The target is the small ribosomal subunit protein eS24 from Archaea, a protein of the ribosome's small subunit.

Target sequence: MELQIESKRYNPLLKRTEIHARIVHKRAATPSREDVRNLIASEFGVSKDLVIVHHIRTGFGWTVSKVYAKIYDTLEDLKRVEPEHILRKHGLIQEEVKEGV

Starting binder, a nanobody: QVQLQESGGGLVQAGGSLRLSCAASGNFYSIFEMGWYRQAPGKERELVAGISDYGYTDYADSVKGRFTISRDNAKNTVYLQMNSLKPEDTAVYYCAVDVDYEPGDYEPNIYWGQGTQVTVSS

Residues are numbered sequentially along each chain. The structures and the changes in binding described here all come from a computational model that judges predicted interfaces; none of them was measured.

The first step took Glu33→Phe, in CDR1, the first of the nanobody's three variable loops. The mutation left a binder predicted to be weaker than the starting design. In that design the Glu33 side chain lay against Gly59 and Phe60 of the target and hydrogen-bonded to the backbone of Phe60 and Gly61. With Phe33 the model no longer settled on a reliable placement of the binder, so no new contacts could be read. A likely reason is that a phenyl ring cannot make the hydrogen bonds that the carboxylate made. The starting design stayed as the working design.

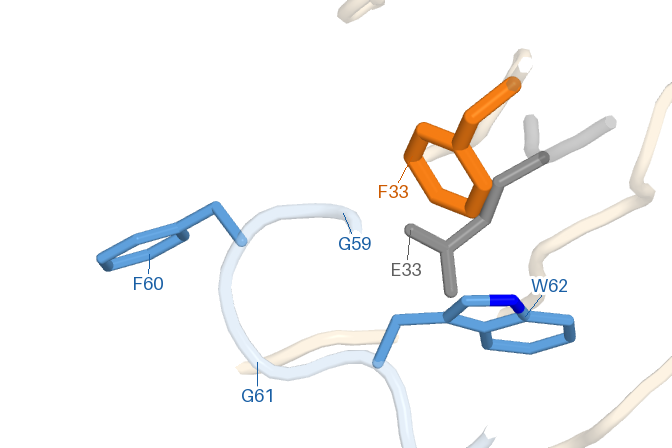
Close-up of Glu33→Phe with target residues Gly59, Phe60, Gly61 and Trp62; the old side chain is gray, the new one orange and the target blue. Throughout, dashed lines are the polar contacts of just the one model drawn; the description keeps to bonds found in a majority of the models.

Next came Phe32→Gly, one position earlier in CDR1. The mutant's interface with the target was predicted to be likely worse than that of the working design. Phe32 had rested on a broad patch of the target: Arg22, Arg57, Gly59, Val64 and Lys66. Glycine has no side chain with which to cover any of it, and the predicted binding arrangement became unreliable. The inference is that this patch, which mixes a hydrophobic valine with the long side chains of basic residues, needs a large nonpolar group over it. Phe32 was kept.

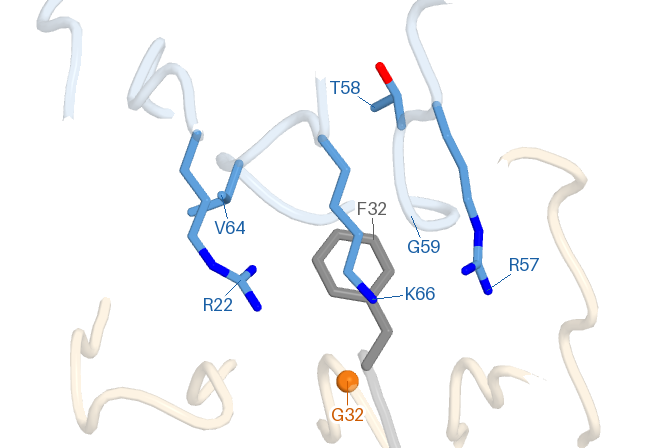
Close-up of Phe32→Gly with target residues Arg22, Arg57, Thr58, Gly59, Val64 and Lys66.

The third step paired Asp53→Trp in CDR2 with Gly104→Phe in CDR3. The double mutant was predicted to match the working design, no better and no worse. Asp53 had formed a salt bridge with the target's Arg22, and Trp53 found no lasting contact to replace it. Gly104 had only grazed His20, whereas Phe104 lay firmly against it, and the binder's Leu47 also gained contact with Gly61. One reading is that the new aromatic contact offset the lost charge pair, but the two mutations were never separated, so neither can be judged alone. The pair was not carried forward.

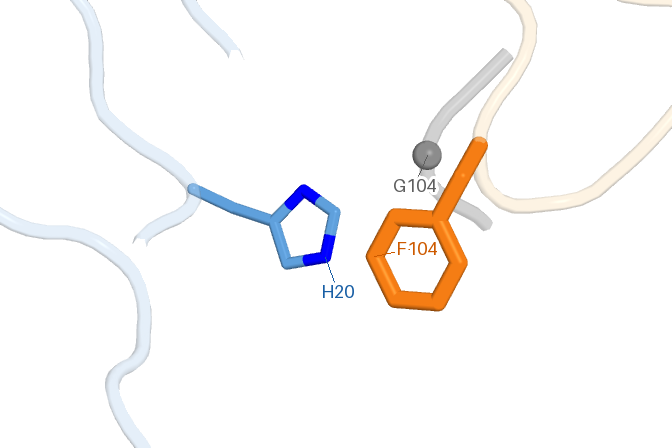
Close-up of Gly104→Phe with target residue His20.

Glu33→Tyr returned to the CDR1 position of the first step, and it seemed to hurt predicted binding. The starting point was the same: Glu33 beside Gly59 and Phe60, its side chain hydrogen-bonded to the backbone of Phe60 and Gly61. Tyrosine, unlike phenylalanine, carries a hydroxyl group, yet the model again failed to place the binder dependably. Polarity at the tip of a ring was evidently not enough. Both replacements exchanged a compact, negatively charged side chain for a bulky aromatic one, which probably suits this spot poorly. Glu33 stayed.

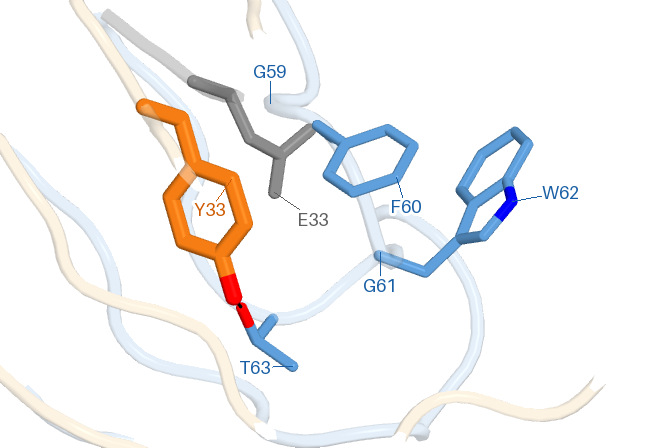
Close-up of Glu33→Tyr with target residues Gly59, Phe60, Gly61, Trp62 and Thr63.

Tyr106→Trp changed one aromatic residue for another in CDR3, and left the binder weaker by prediction. Tyr106 had been among the best-connected residues in the interface. It touched His20, His55, Arg57, Lys66, Val67 and Tyr68 of the target, and its side chain hydrogen-bonded to His20 and to the backbone of Val67. With Trp106 no trustworthy arrangement emerged. Tryptophan is larger and lacks the hydroxyl, so it may neither fit the same space nor restore the same hydrogen bonds; the prediction doesn't show which matters more. Tyr106 was retained.

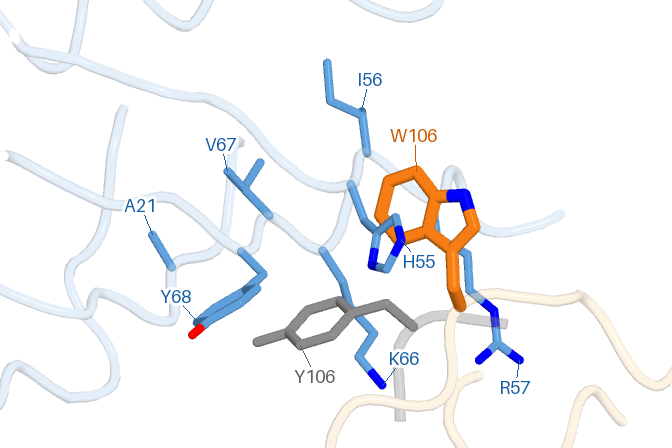
Close-up of Tyr106→Trp with target residues Ala21, His55, Ile56, Arg57, Lys66, Val67 and Tyr68.

Gly104→Tyr, also in CDR3, gave an interface predicted to be likely better than that of the working design. Gly104 had made only slight contact with the target's His20, while Tyr104 laid its ring against that residue. Leu47, a framework residue, also picked up contact with Gly61, although Asp105 lost its backbone hydrogen bond to Lys66 and kept the one to Arg57. The likely gain is an aromatic surface where there had been no side chain at all. Gly104→Tyr was carried forward into the working design.

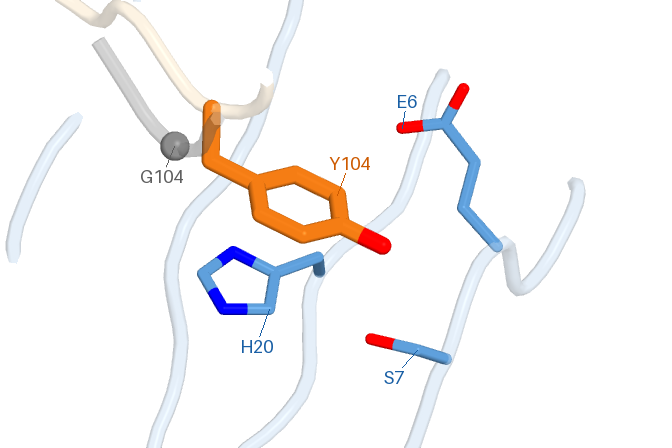
Close-up of Gly104→Tyr with target residues Glu6, Ser7 and His20.

Asp100→Gln, again in CDR3, was predicted to underperform the working design. Asp100 had formed salt bridges with two basic target residues, Arg57 and Lys66. Glutamine is polar and can hydrogen-bond, but it has no charge, and with it the model lost confidence in how the binder sits. The simplest inference is that this basic corner of the target calls for a negative charge, for which polarity alone is a poor substitute. Asp100 remained.

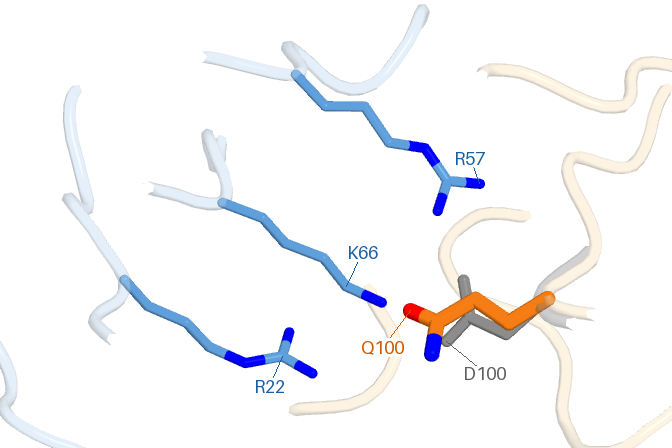
Close-up of Asp100→Gln, the variant laid onto the earlier design's pose, with target residues Arg22, Arg57 and Lys66.

Asp58→Asn, in CDR2, made a similar exchange of a charged side chain for a neutral one, and it seemed to help predicted binding. Asp58 had formed a salt bridge with the target's Arg27 and touched Thr63. Asn58 gave up the salt bridge but stayed against Arg27, hydrogen-bonded to it, and added a side-chain hydrogen bond to the backbone of Gly61. Elsewhere Tyr104 gained a hydrogen bond to Ser7, and Leu47 lost its contact with Gly61. Perhaps the amide served both neighbors better than the carboxylate had. The binder's Asp61 also pairs with Arg27 in the starting design, so Asp58 was not that arginine's only acidic partner there. Asp58→Asn joined the working design.

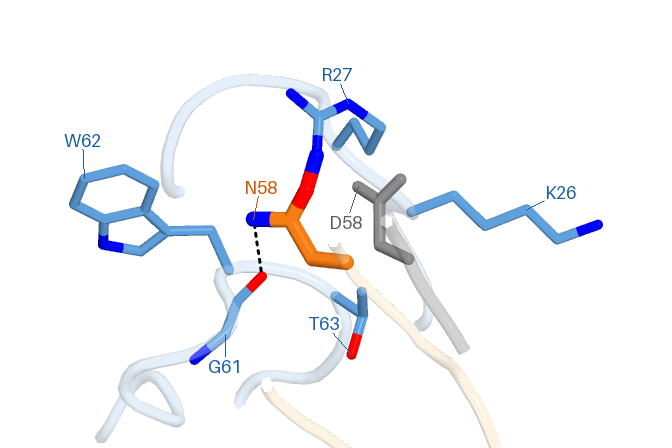
Close-up of Asp58→Asn with target residues Lys26, Arg27, Gly61, Trp62 and Thr63.

Ala96→Leu, at the start of CDR3, left a binder predicted to be equally good. Ala96 sat against the target's Phe60, and so did Leu96. The larger side chain might have been expected to bury more of that ring, but the framework residue Tyr37 lost its own contact with Phe60. The probable explanation is that one hydrophobic contact was traded for another on the same ring. Ala96 was kept.

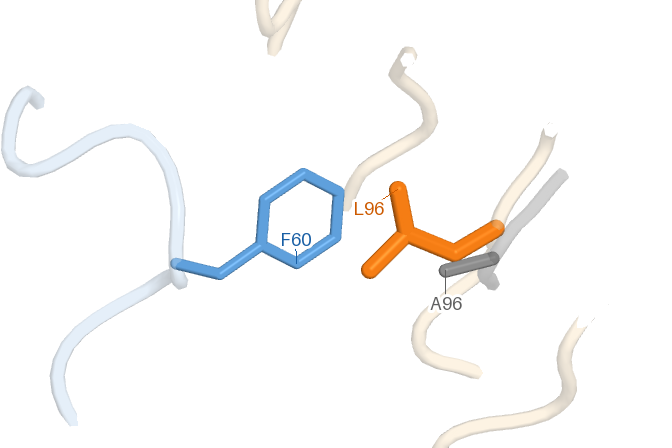
Close-up of Ala96→Leu with target residue Phe60.

The next step combined Gly35→Thr, in CDR1, with Tyr104→Asn, in CDR3. The double mutant's interface was predicted to be likely worse than that of the working design. Thr35 made no more than fleeting contact with Phe60 and Gly61, much as Gly35 had with Phe60. Asn104 still touched His20 but lost the hydrogen bond that Tyr104 had made to Ser7. Around them, Glu33 shifted from Phe60 toward Gly61 and Thr63, gaining hydrogen bonds to Thr63, and Leu47 came away from Phe60. Weaker cover over Phe60 may be part of the cost, but the two mutations cannot be told apart. Neither was kept.

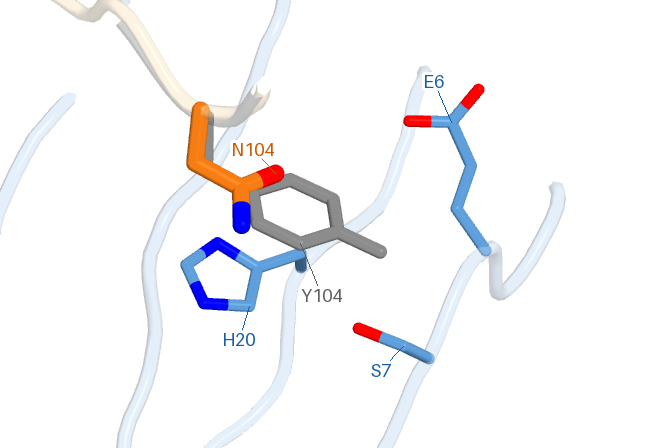
Close-up of Tyr104→Asn with target residues Glu6, Ser7 and His20.

Ser52→Thr/Tyr56→Leu altered two CDR2 positions together, and the double mutant was predicted to outbind the working design. Ser52 had only brushed Thr63 and Val64, while Thr52 settled against Val64. Tyr56 had touched Val24, Lys26, Thr63 and Val64; Leu56 narrowed that to the two valines. The contacts are fewer but more purely hydrophobic, and aliphatic side chains probably suit valines well. The step does not show how much each mutation contributed. Both entered the working design.

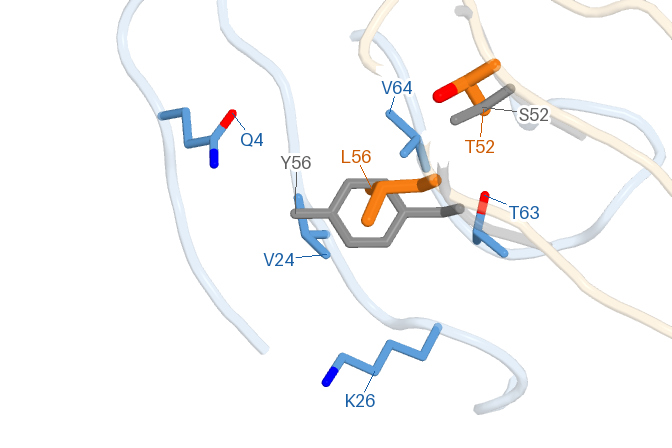
Close-up of Tyr56→Leu and Ser52→Thr with target residues Gln4, Val24, Lys26, Thr63 and Val64.

Tyr59→Gln, at the end of CDR2, seemed not to matter for predicted binding. Tyr59 reached the target only through its backbone, which hydrogen-bonded to Arg27. With Gln59 that bond was gone and no lasting contact took its place, yet the outcome barely moved. The bond was presumably worth little here, and the tyrosine ring had no target contact to lose. Tyr59 stayed.

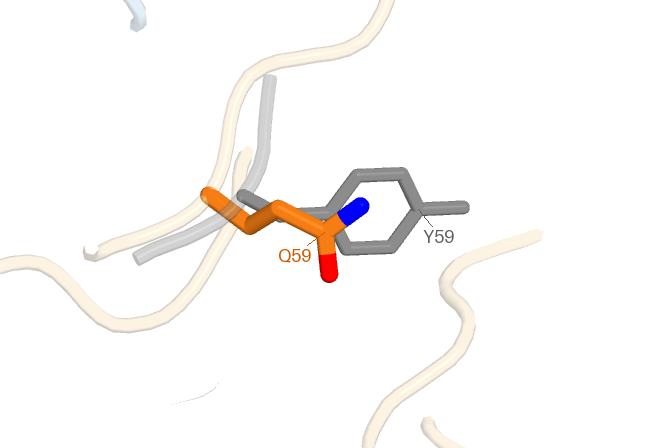
Close-up of Tyr59→Gln; no target residue is close enough to be drawn.

Pro108→Glu, late in CDR3, left the binder equally good by prediction. Pro108 was at the margin of the interface, just within reach of Arg57, and Glu108 did little more, grazing Arg57 and Thr58. The neighboring Glu107 regained a backbone hydrogen bond to Arg57 that the starting design had also shown. A new negative charge near an arginine might look promising, but no salt bridge formed, which may be why nothing was gained. Pro108 was kept.

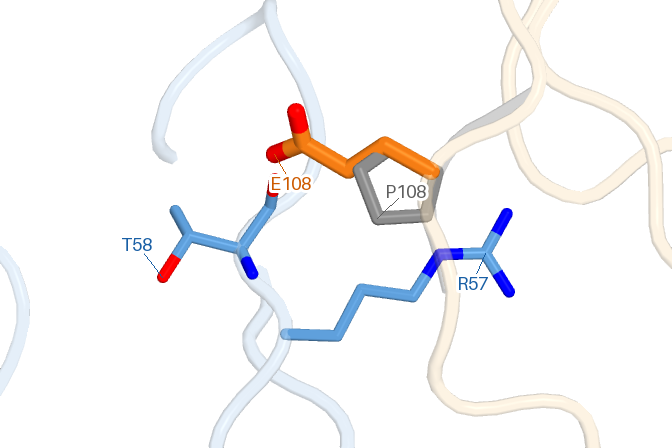
Close-up of Pro108→Glu with target residues Arg57 and Thr58.

Tyr54→Arg, in CDR2, gave an interface predicted to be likely equal to that of the working design. Tyr54 had hydrogen-bonded to the target's Glu6 and lain against Arg22. Arg54 formed a salt bridge with Glu6 and a hydrogen bond to Gln4, but it also brought its positive charge close to that of Arg22. Attraction to one residue and repulsion from the other probably canceled out. Tyr54 remained.

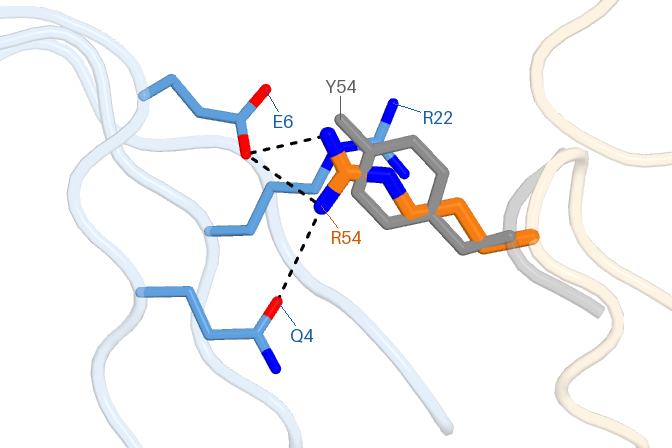
Close-up of Tyr54→Arg with target residues Gln4, Glu6 and Arg22.

Tyr54→Gly tested the same position with no side chain, and this binder too was predicted to match the working design. The hydrogen bond to Glu6 and the contact with Arg22 both disappeared, and Gly54 made no lasting contact of its own. Since neither removing the side chain nor replacing it with a charged one changed the outcome, this edge of the interface appears to add little. Tyr54 was left in place.

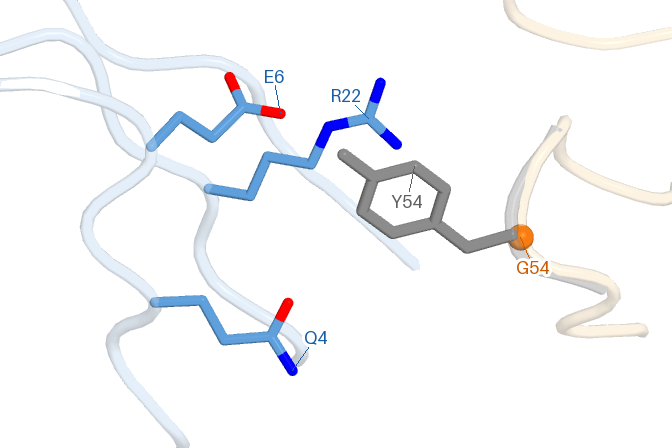
Close-up of Tyr54→Gly with target residues Gln4, Glu6 and Arg22.

Thr52→Met revisited a CDR2 position already altered in the working design, and seemed to hurt predicted binding. Met52 still touched Val64, as Thr52 had, but Leu56 lost its contact with that same valine. The longer side chain probably crowded its neighbor, so that the two no longer shared Val64. Thr52 stayed.

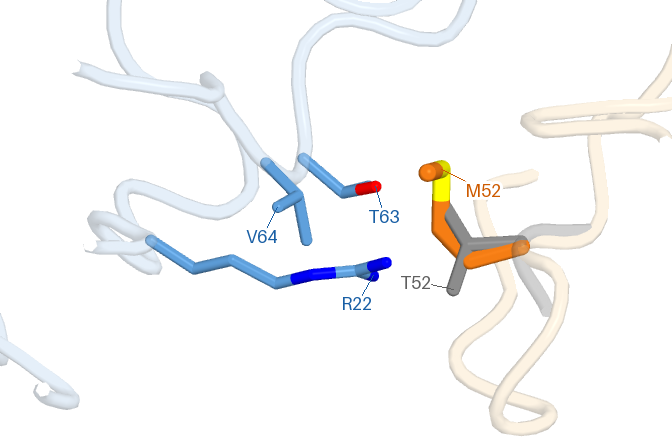
Close-up of Thr52→Met with target residues Arg22, Thr63 and Val64.

The best design overall was therefore the one carrying Ser52→Thr, Tyr56→Leu, Asp58→Asn and Gly104→Tyr, predicted to be a far stronger binder than the starting design.

Final binder sequence: QVQLQESGGGLVQAGGSLRLSCAASGNFYSIFEMGWYRQAPGKERELVAGITDYGLTNYADSVKGRFTISRDNAKNTVYLQMNSLKPEDTAVYYCAVDVDYEPYDYEPNIYWGQGTQVTVSS

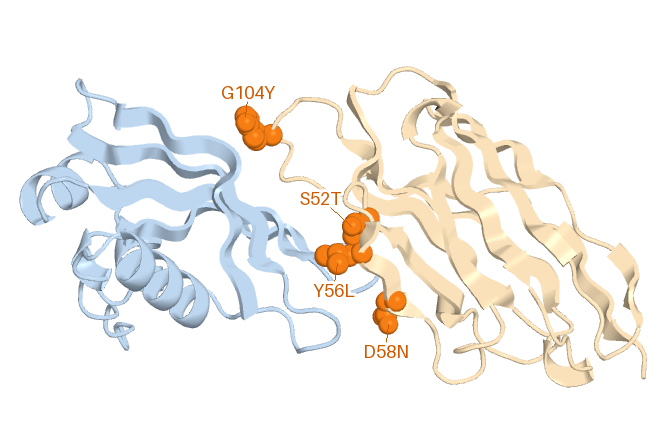
The whole final complex, with the target in pale blue, the binder in pale orange and the side chains that differ from the start as orange spheres.

For this target, the predictions favor a binder that keeps four residues in place. Position 33 wants a compact acidic side chain that can hydrogen-bond to the backbone of Phe60 and Gly61; both aromatic replacements failed. Position 32 wants a large hydrophobic group over Val64 and its basic neighbors, though only glycine was tried instead. Position 100 wants a negative charge facing Arg57 and Lys66, and position 106 wants tyrosine itself, since even tryptophan was not tolerated.

Around that core, tyrosine at 104 is favored for its contact with His20, and asparagine at 58 for reaching both Arg27 and the Gly61 backbone. Threonine at 52 with leucine at 56 suits Val24 and Val64, although their separate shares are unknown, and methionine at 52 is best avoided. Positions 54, 59, 96 and 108 tolerated the changes tried, so they offer freedom more than predicted gain. The things to avoid are neutralizing Asp100, putting bulk at 33 or 52, and stripping the hydrophobic cover from position 32.